The target is the pyocin activator protein PrtN, from Pseudomonadota.

Target sequence: MSELVGEFELRLTDRYGEFVPPSSLWKELGFATPASFRKALSQNRVEVEVFDISGRRGSFARARDVARWQATVYATRRRHGTQQS

Starting minibinder: SEEEREKAALKESLGYNLQLFLEMDAKMAGTEGEPVSREAAESALSVLLTMHMKDVPEILGEEEIRAVLDAVLAKLNQ

Every structure and outcome here is a computed prediction, and none has been measured.

Q: How does the mutant with A to L at binder position 44 fare against the starting design?

A: It is predicted to fare about equally. A44, on the binder's second helix, only grazes the target's R77, and the larger leucine finds no lasting contact at all. The starting sequence remains the working design.

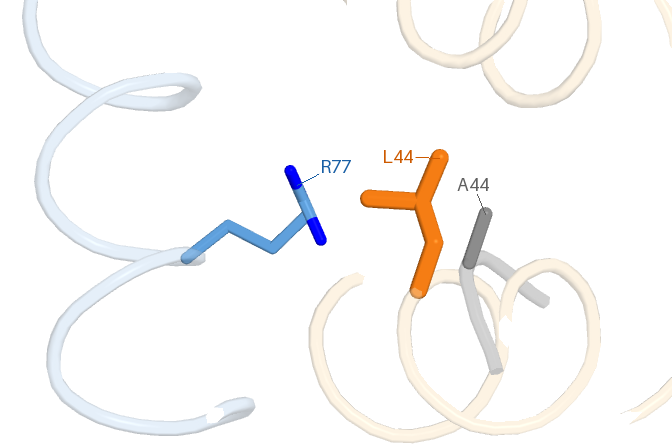
A to L at position 44 near target R77, with the old side chain in gray, the new one in orange and target residues in blue. Dashes in these pictures mark polar contacts in a single prediction; the discussion ignores those that don't recur across predictions.

Q: Would D to V at position 25, together with K to Y at position 27, mature affinity?

A: No, predicted affinity erodes sharply. On the binder's first helix, D25 rests against the target's Y74, hydrogen-bonds to it and forms a salt bridge with target R77, while binder K27 pairs with target E7. The substitutions remove both charges, and the mutant cannot be placed reliably on the target. Either change could be responsible.

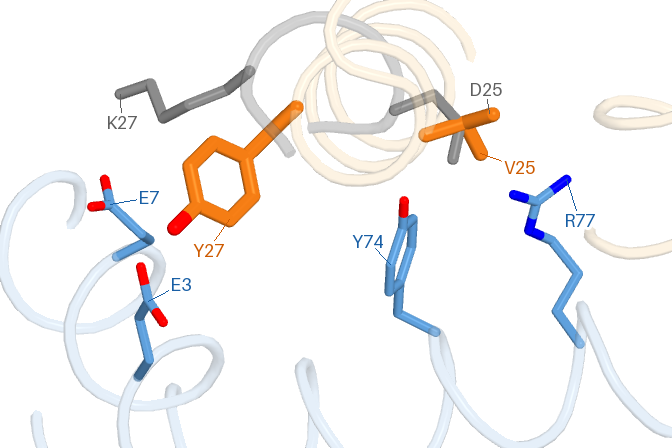
D to V at position 25 and K to Y at position 27, overlaid on the earlier pose beside target E7, Y74 and R77.

Q: What should we expect from D to I at position 25 alone?

A: Expect weaker binding, with no dependable pose. Isoleucine's side chain can neither hydrogen-bond to target Y74 nor pair with target R77, which suggests that hydrophobic bulk is a poor replacement for aspartate here.

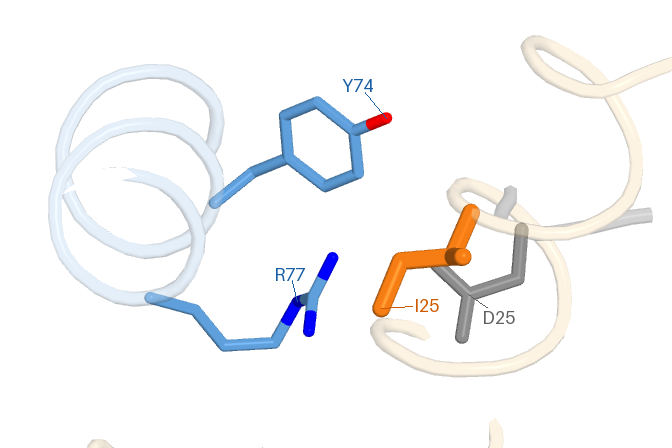
D to I at position 25, with target Y74 and R77.

Q: How does the binder fare with E to L at position 6 and D to N at position 25?

A: It fares far worse in the prediction. Binder E6 normally lies against target T33 and D25 holds target Y74 and R77, but this mutant's placement is uncertain. Asparagine keeps aspartate's shape without its charge, so the missing salt bridge is a plausible cause, though L6 may contribute.

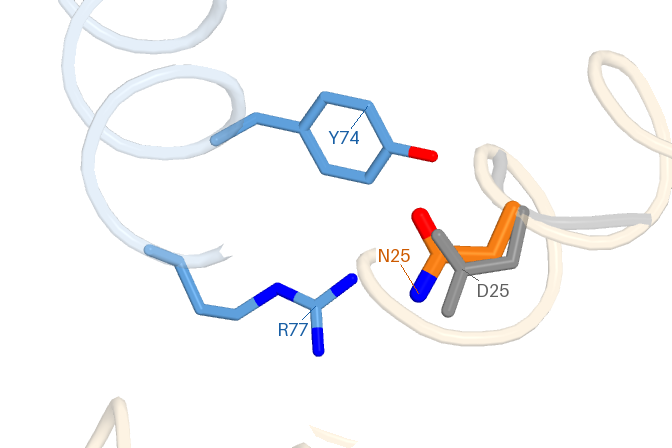
D to N at position 25, overlaid on the earlier pose beside target Y74 and R77.

Q: Would V to F at position 47 count as an affinity-maturing change?

A: Yes, predicted affinity improves. On the second helix, V47 touches only target R77, whereas phenylalanine reaches target V73 too. The larger ring probably covers more of the nonpolar surface on that target helix. Elsewhere, binder E12 settles against target K27. F47 joins the working design.

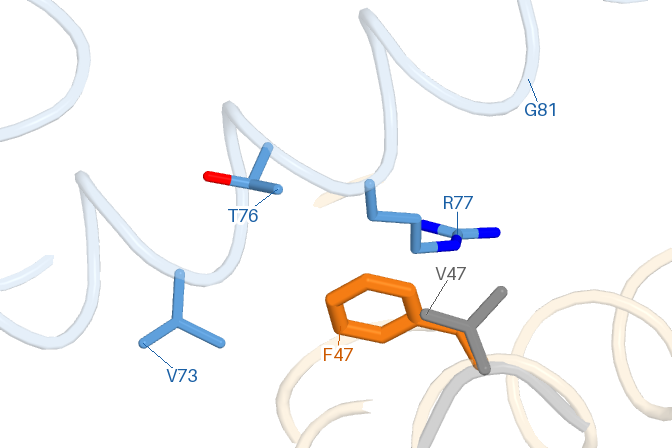
V to F at position 47, with target V73, T76 and R77.

Q: What would happen with L to Q at position 20?

A: Expect weaker binding. L20, on the first helix, sits against the target's F8 and R11. Glutamine keeps only R11, and binder E12 also loses its packing against target K27. The neutral amide seems to give up a hydrophobic contact without offering enough in return.

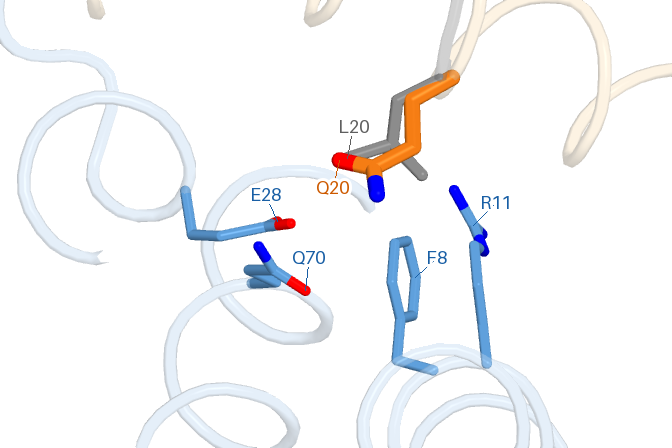
L to Q at position 20, with target F8, R11, E28 and Q70.

Q: How does D to Q at position 25 compare with the working design?

A: It is predicted to fare far worse, and no convincing bound arrangement emerges. Glutamine can make hydrogen bonds, but it is longer than aspartate and uncharged. Polarity alone apparently does not satisfy the target's Y74 and R77.

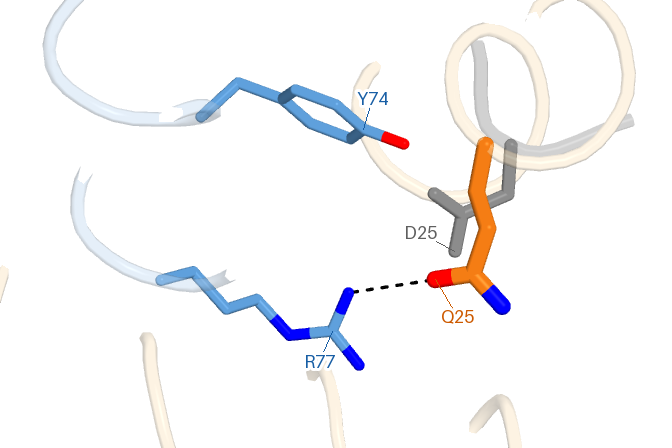
D to Q at position 25, with target Y74 and R77.

Q: Would Y to Q at position 16 mature affinity?

A: No, it erodes predicted affinity. The binder's Y16, midway along the first helix, spreads across target R15, K27 and E28 and hydrogen-bonds to E28. Glutamine preserves that bond but loses the packing, so the broad ring probably matters. Binder E12 and S13 also stop leaning on target K27 and W26, respectively, and binder E23 loses its salt bridge to target R11.

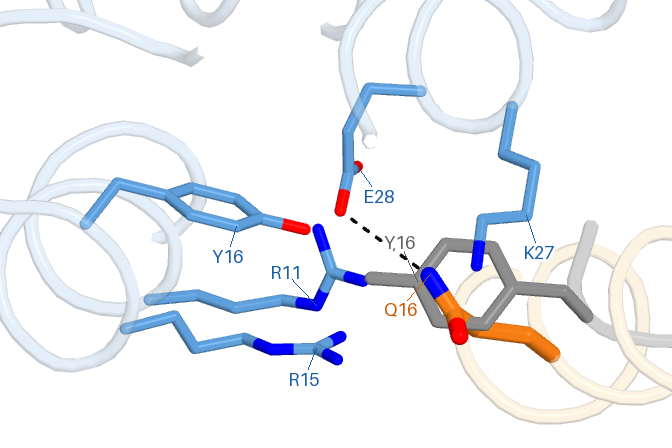
Y to Q at position 16, with target R11, R15, K27 and E28.

Q: What should we expect from F to H at position 21 combined with A to V at position 44?

A: Expect much stronger binding. On the first helix, histidine keeps phenylalanine's contacts with target V73 and Y74, and adds packing and a hydrogen bond with target R77. From the second helix, valine presses against that same arginine, which alanine only brushed. Binder D25 also gains a salt bridge to target R78, and binder S13 meets target A32. A closer fit around R77 may explain the gain, though neither substitution can be credited alone. Both enter the working design.

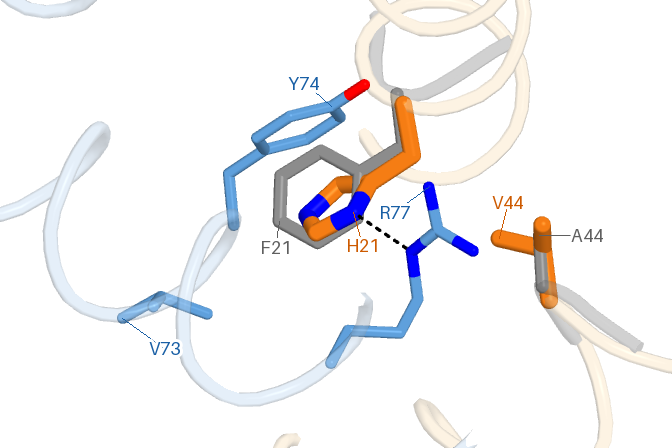
F to H at position 21 and A to V at position 44, with target V73, Y74 and R77.

Q: How does the mutant with M to E at position 24 fare?

A: It is predicted to fare far worse. M24, on the first helix, nestles among target L4, E7, F8 and Y74. With glutamate there, the binder has no reliable pose. The likely problem is a negative charge placed in a largely hydrophobic pocket, next to the already negative E7.

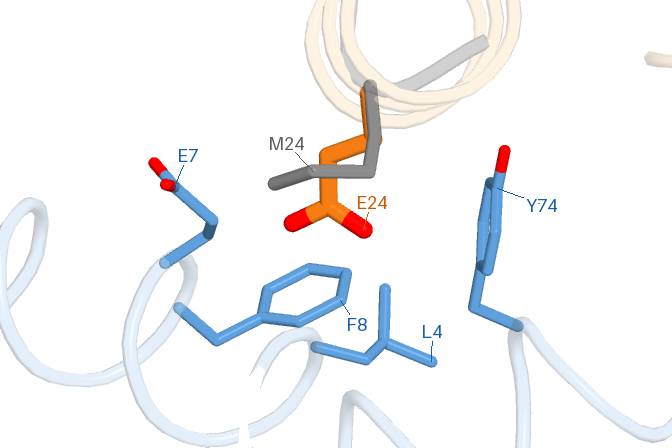
M to E at position 24, overlaid on the earlier pose among target L4, E7, F8 and Y74.

Q: Is E to W at position 12 an affinity-maturing change?

A: No, modelled affinity falls. E12, on the first helix, lies against target K27 and forms a salt bridge with it. Tryptophan touches both target K27 and W26 but cannot pair with the charge, and the added surface seems not to repay that loss.

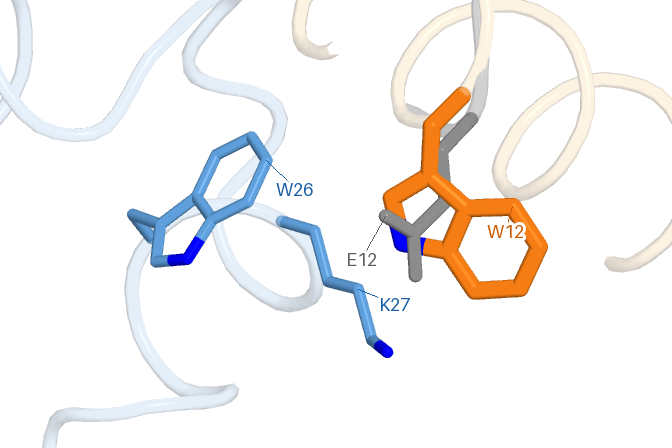
E to W at position 12, with target W26 and K27.

Q: What would D to Y at position 25 do?

A: Expect much weaker binding. In the working design, D25 now bridges to both target R77 and R78 while hydrogen-bonding to target Y74. Tyrosine leaves the binder's placement unresolved, probably because a bulky neutral ring cannot stand in for a compact carboxylate beside these arginines.

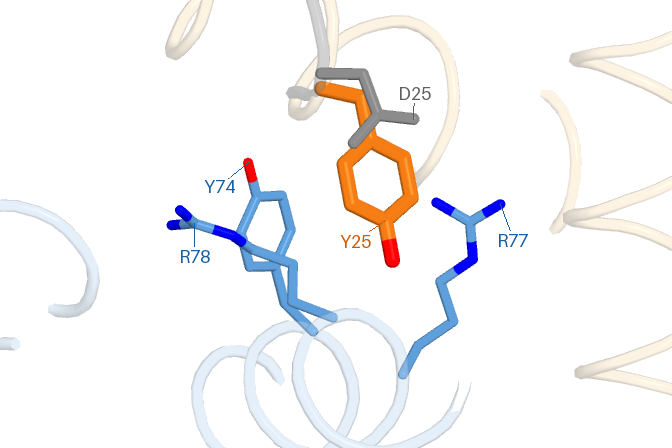
D to Y at position 25, with target Y74, R77 and R78.

Q: How does the binder fare with Y to W at position 16 and L to H at position 20?

A: It fares far worse in the prediction. Tryptophan retains tyrosine's packing and its hydrogen bond to target E28, but loses one to target R15. Histidine keeps leucine's contacts with target F8 and R11 and adds a hydrogen bond to R11. Binder H52 slips off target G30. These modest shifts do not readily explain so large a drop, or show which substitution causes it.

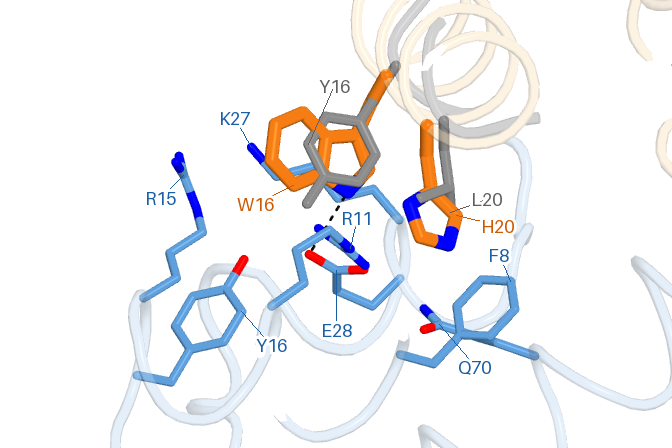
Y to W at position 16 and L to H at position 20, with target F8, R11, R15, K27 and E28.

Q: Would Y to E at position 16 mature affinity?

A: No, predicted affinity drops steeply. Glutamate makes salt bridges with target R11 and R15, but gives up tyrosine's packing and sits near the like charge of target E28. Binder S13 trades its contacts with target W26 and the F31 backbone for ones with target K27, which binder E12 no longer packs against. Repulsion and lost packing probably outweigh the new charge pairs.

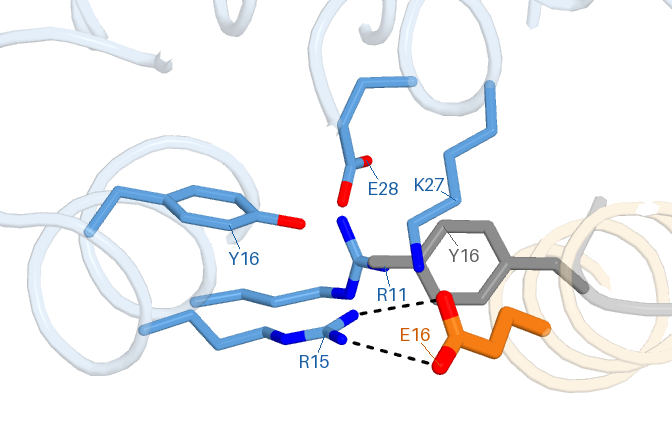
Y to E at position 16, with target R11, R15, K27 and E28.

Q: What should we expect from I to M at position 65?

A: Expect roughly unchanged binding. This position is on the binder's third helix, where neither side chain keeps in contact with the target. The working design retains I65.

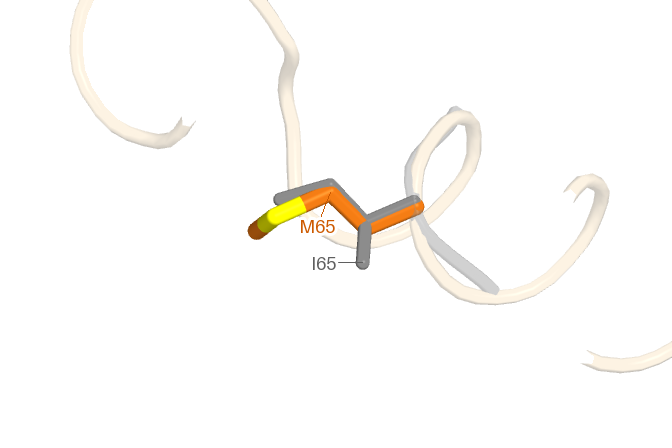
I to M at position 65, with no target residue near enough to draw.

Q: How does L to A at position 10 compare with the working design?

A: It is predicted to fare far better. L10, early in the first helix, rests against A32 in a target loop. With alanine, the two backbones form a hydrogen bond instead. New contacts also appear between binder A9 and target T33, binder S13 and target K27, and binder F47 and target H80. The smaller side chain plausibly lets the helix sit closer to the loop. A10 is carried forward.

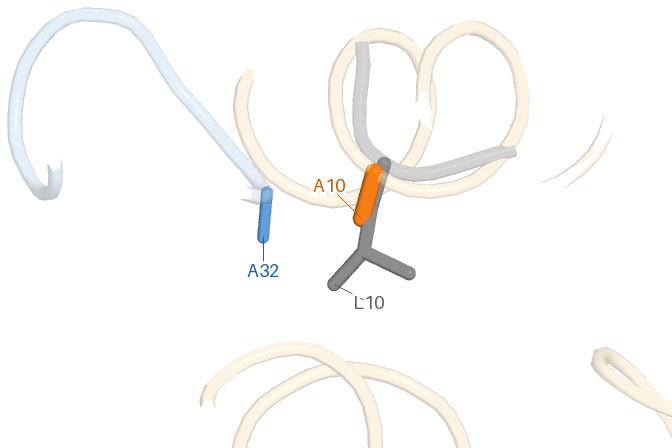
L to A at position 10, with target A32.

Q: Would F to W at position 47, together with I to V at position 59, mature affinity?

A: No, predicted affinity stays flat. Tryptophan keeps target T76 and R77 and exchanges H80 for V73, while position 59, in a binder loop, only skims the target either way. Binder A10 gains packing with target A32, and binder H21 loses it with target V73. The changes appear to cancel, and neither substitution is kept.

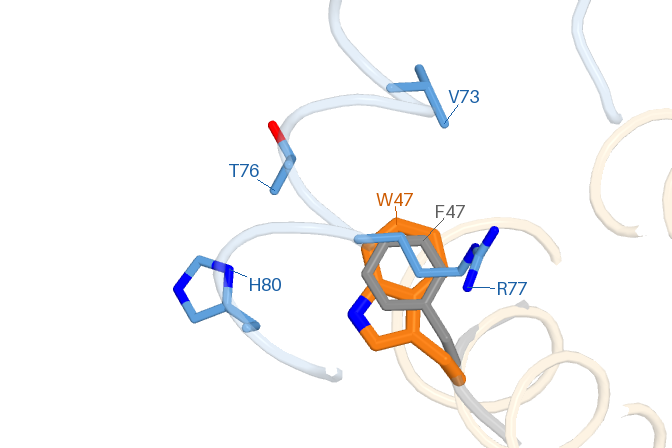
F to W at position 47, with target V73, T76, R77 and H80.

Q: What would happen with L to E at position 20?

A: Expect about the same binding. Glutamate loses leucine's contact with target F8 but stays against target R11 and forms a salt bridge with it. That pairing may supply the compensation glutamine lacks. Binder Y16 also gains a hydrogen bond to target R15, while binder H21 leaves target V73. The working design keeps L20.

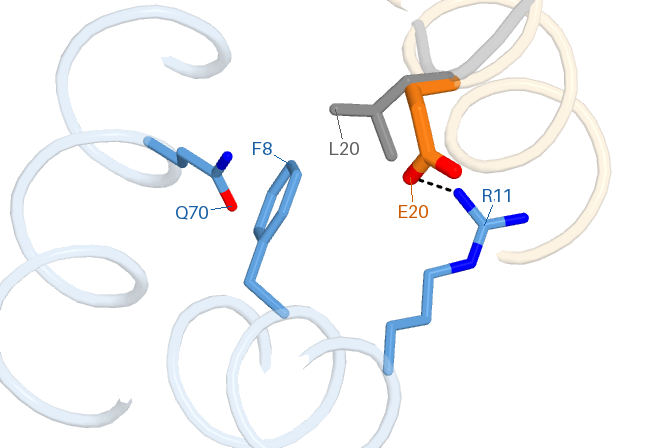
L to E at position 20, with target F8, R11 and Q70.

Q: How does the mutant with K to R at position 27 and M to L at position 28 fare?

A: It is predicted to fare about equally. At the end of the first helix, arginine preserves lysine's packing and salt bridge with target E7. Leucine keeps methionine's contact with target Y74 but misses target L4, and binder Y16 loses its packing with target K27. These conservative substitutions seem tolerated together, but are not adopted.

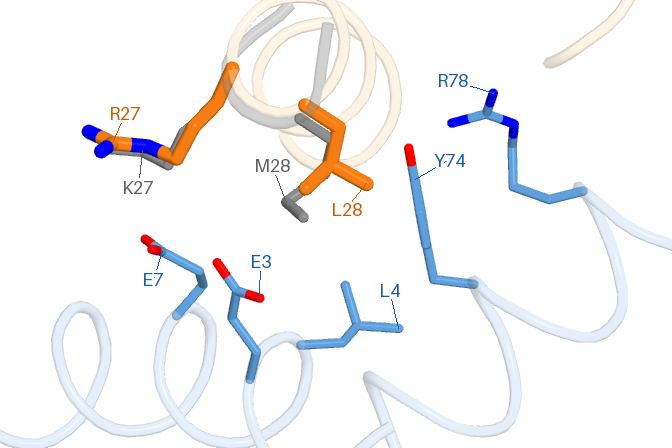
K to R at position 27 and M to L at position 28, with target L4, E7 and Y74.

The best design overall carries L to A at position 10, F to H at position 21, A to V at position 44 and V to F at position 47. It is predicted to fare far better than the start, and its interface is modelled with confidence.

Final sequence: SEEEREKAAAKESLGYNLQLHLEMDAKMAGTEGEPVSREAAESVLSFLLTMHMKDVPEILGEEEIRAVLDAVLAKLNQ

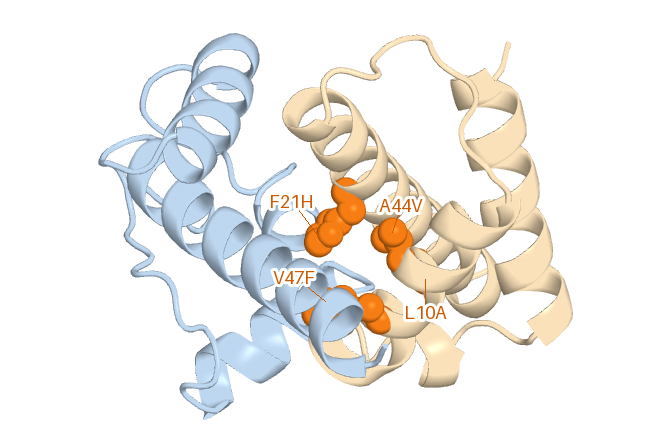
The whole final complex, with the target in pale blue, the binder in pale orange and side chains that differ from the start as orange spheres.

So what does PrtN want from a binder? The predictions favor an interface carried mainly by the first helix. Position 25 calls for aspartate, short and negative, facing target Y74, R77 and R78. Methionine at 24 suits the mostly hydrophobic pocket around target L4 and F8, and tyrosine at 16 offers both a broad ring and a hydrogen bond to target E28. Charges are matched at either end, with glutamate at 12 opposite target K27 and lysine or arginine at 27 opposite target E7. Position 20 accepts either leucine against target F8 or glutamate paired with target R11.

The predictions also favor a small alanine at 10, beside the backbone of target A32, and a snug surround for target R77, built from an aromatic ring at 47 and the combination of histidine at 21 with valine at 44. They argue against replacing D25, putting a negative charge at 24, trading the ring at 16 for glutamine or glutamate, using a neutral amide at 20, or giving up the salt bridge at 12 for extra bulk.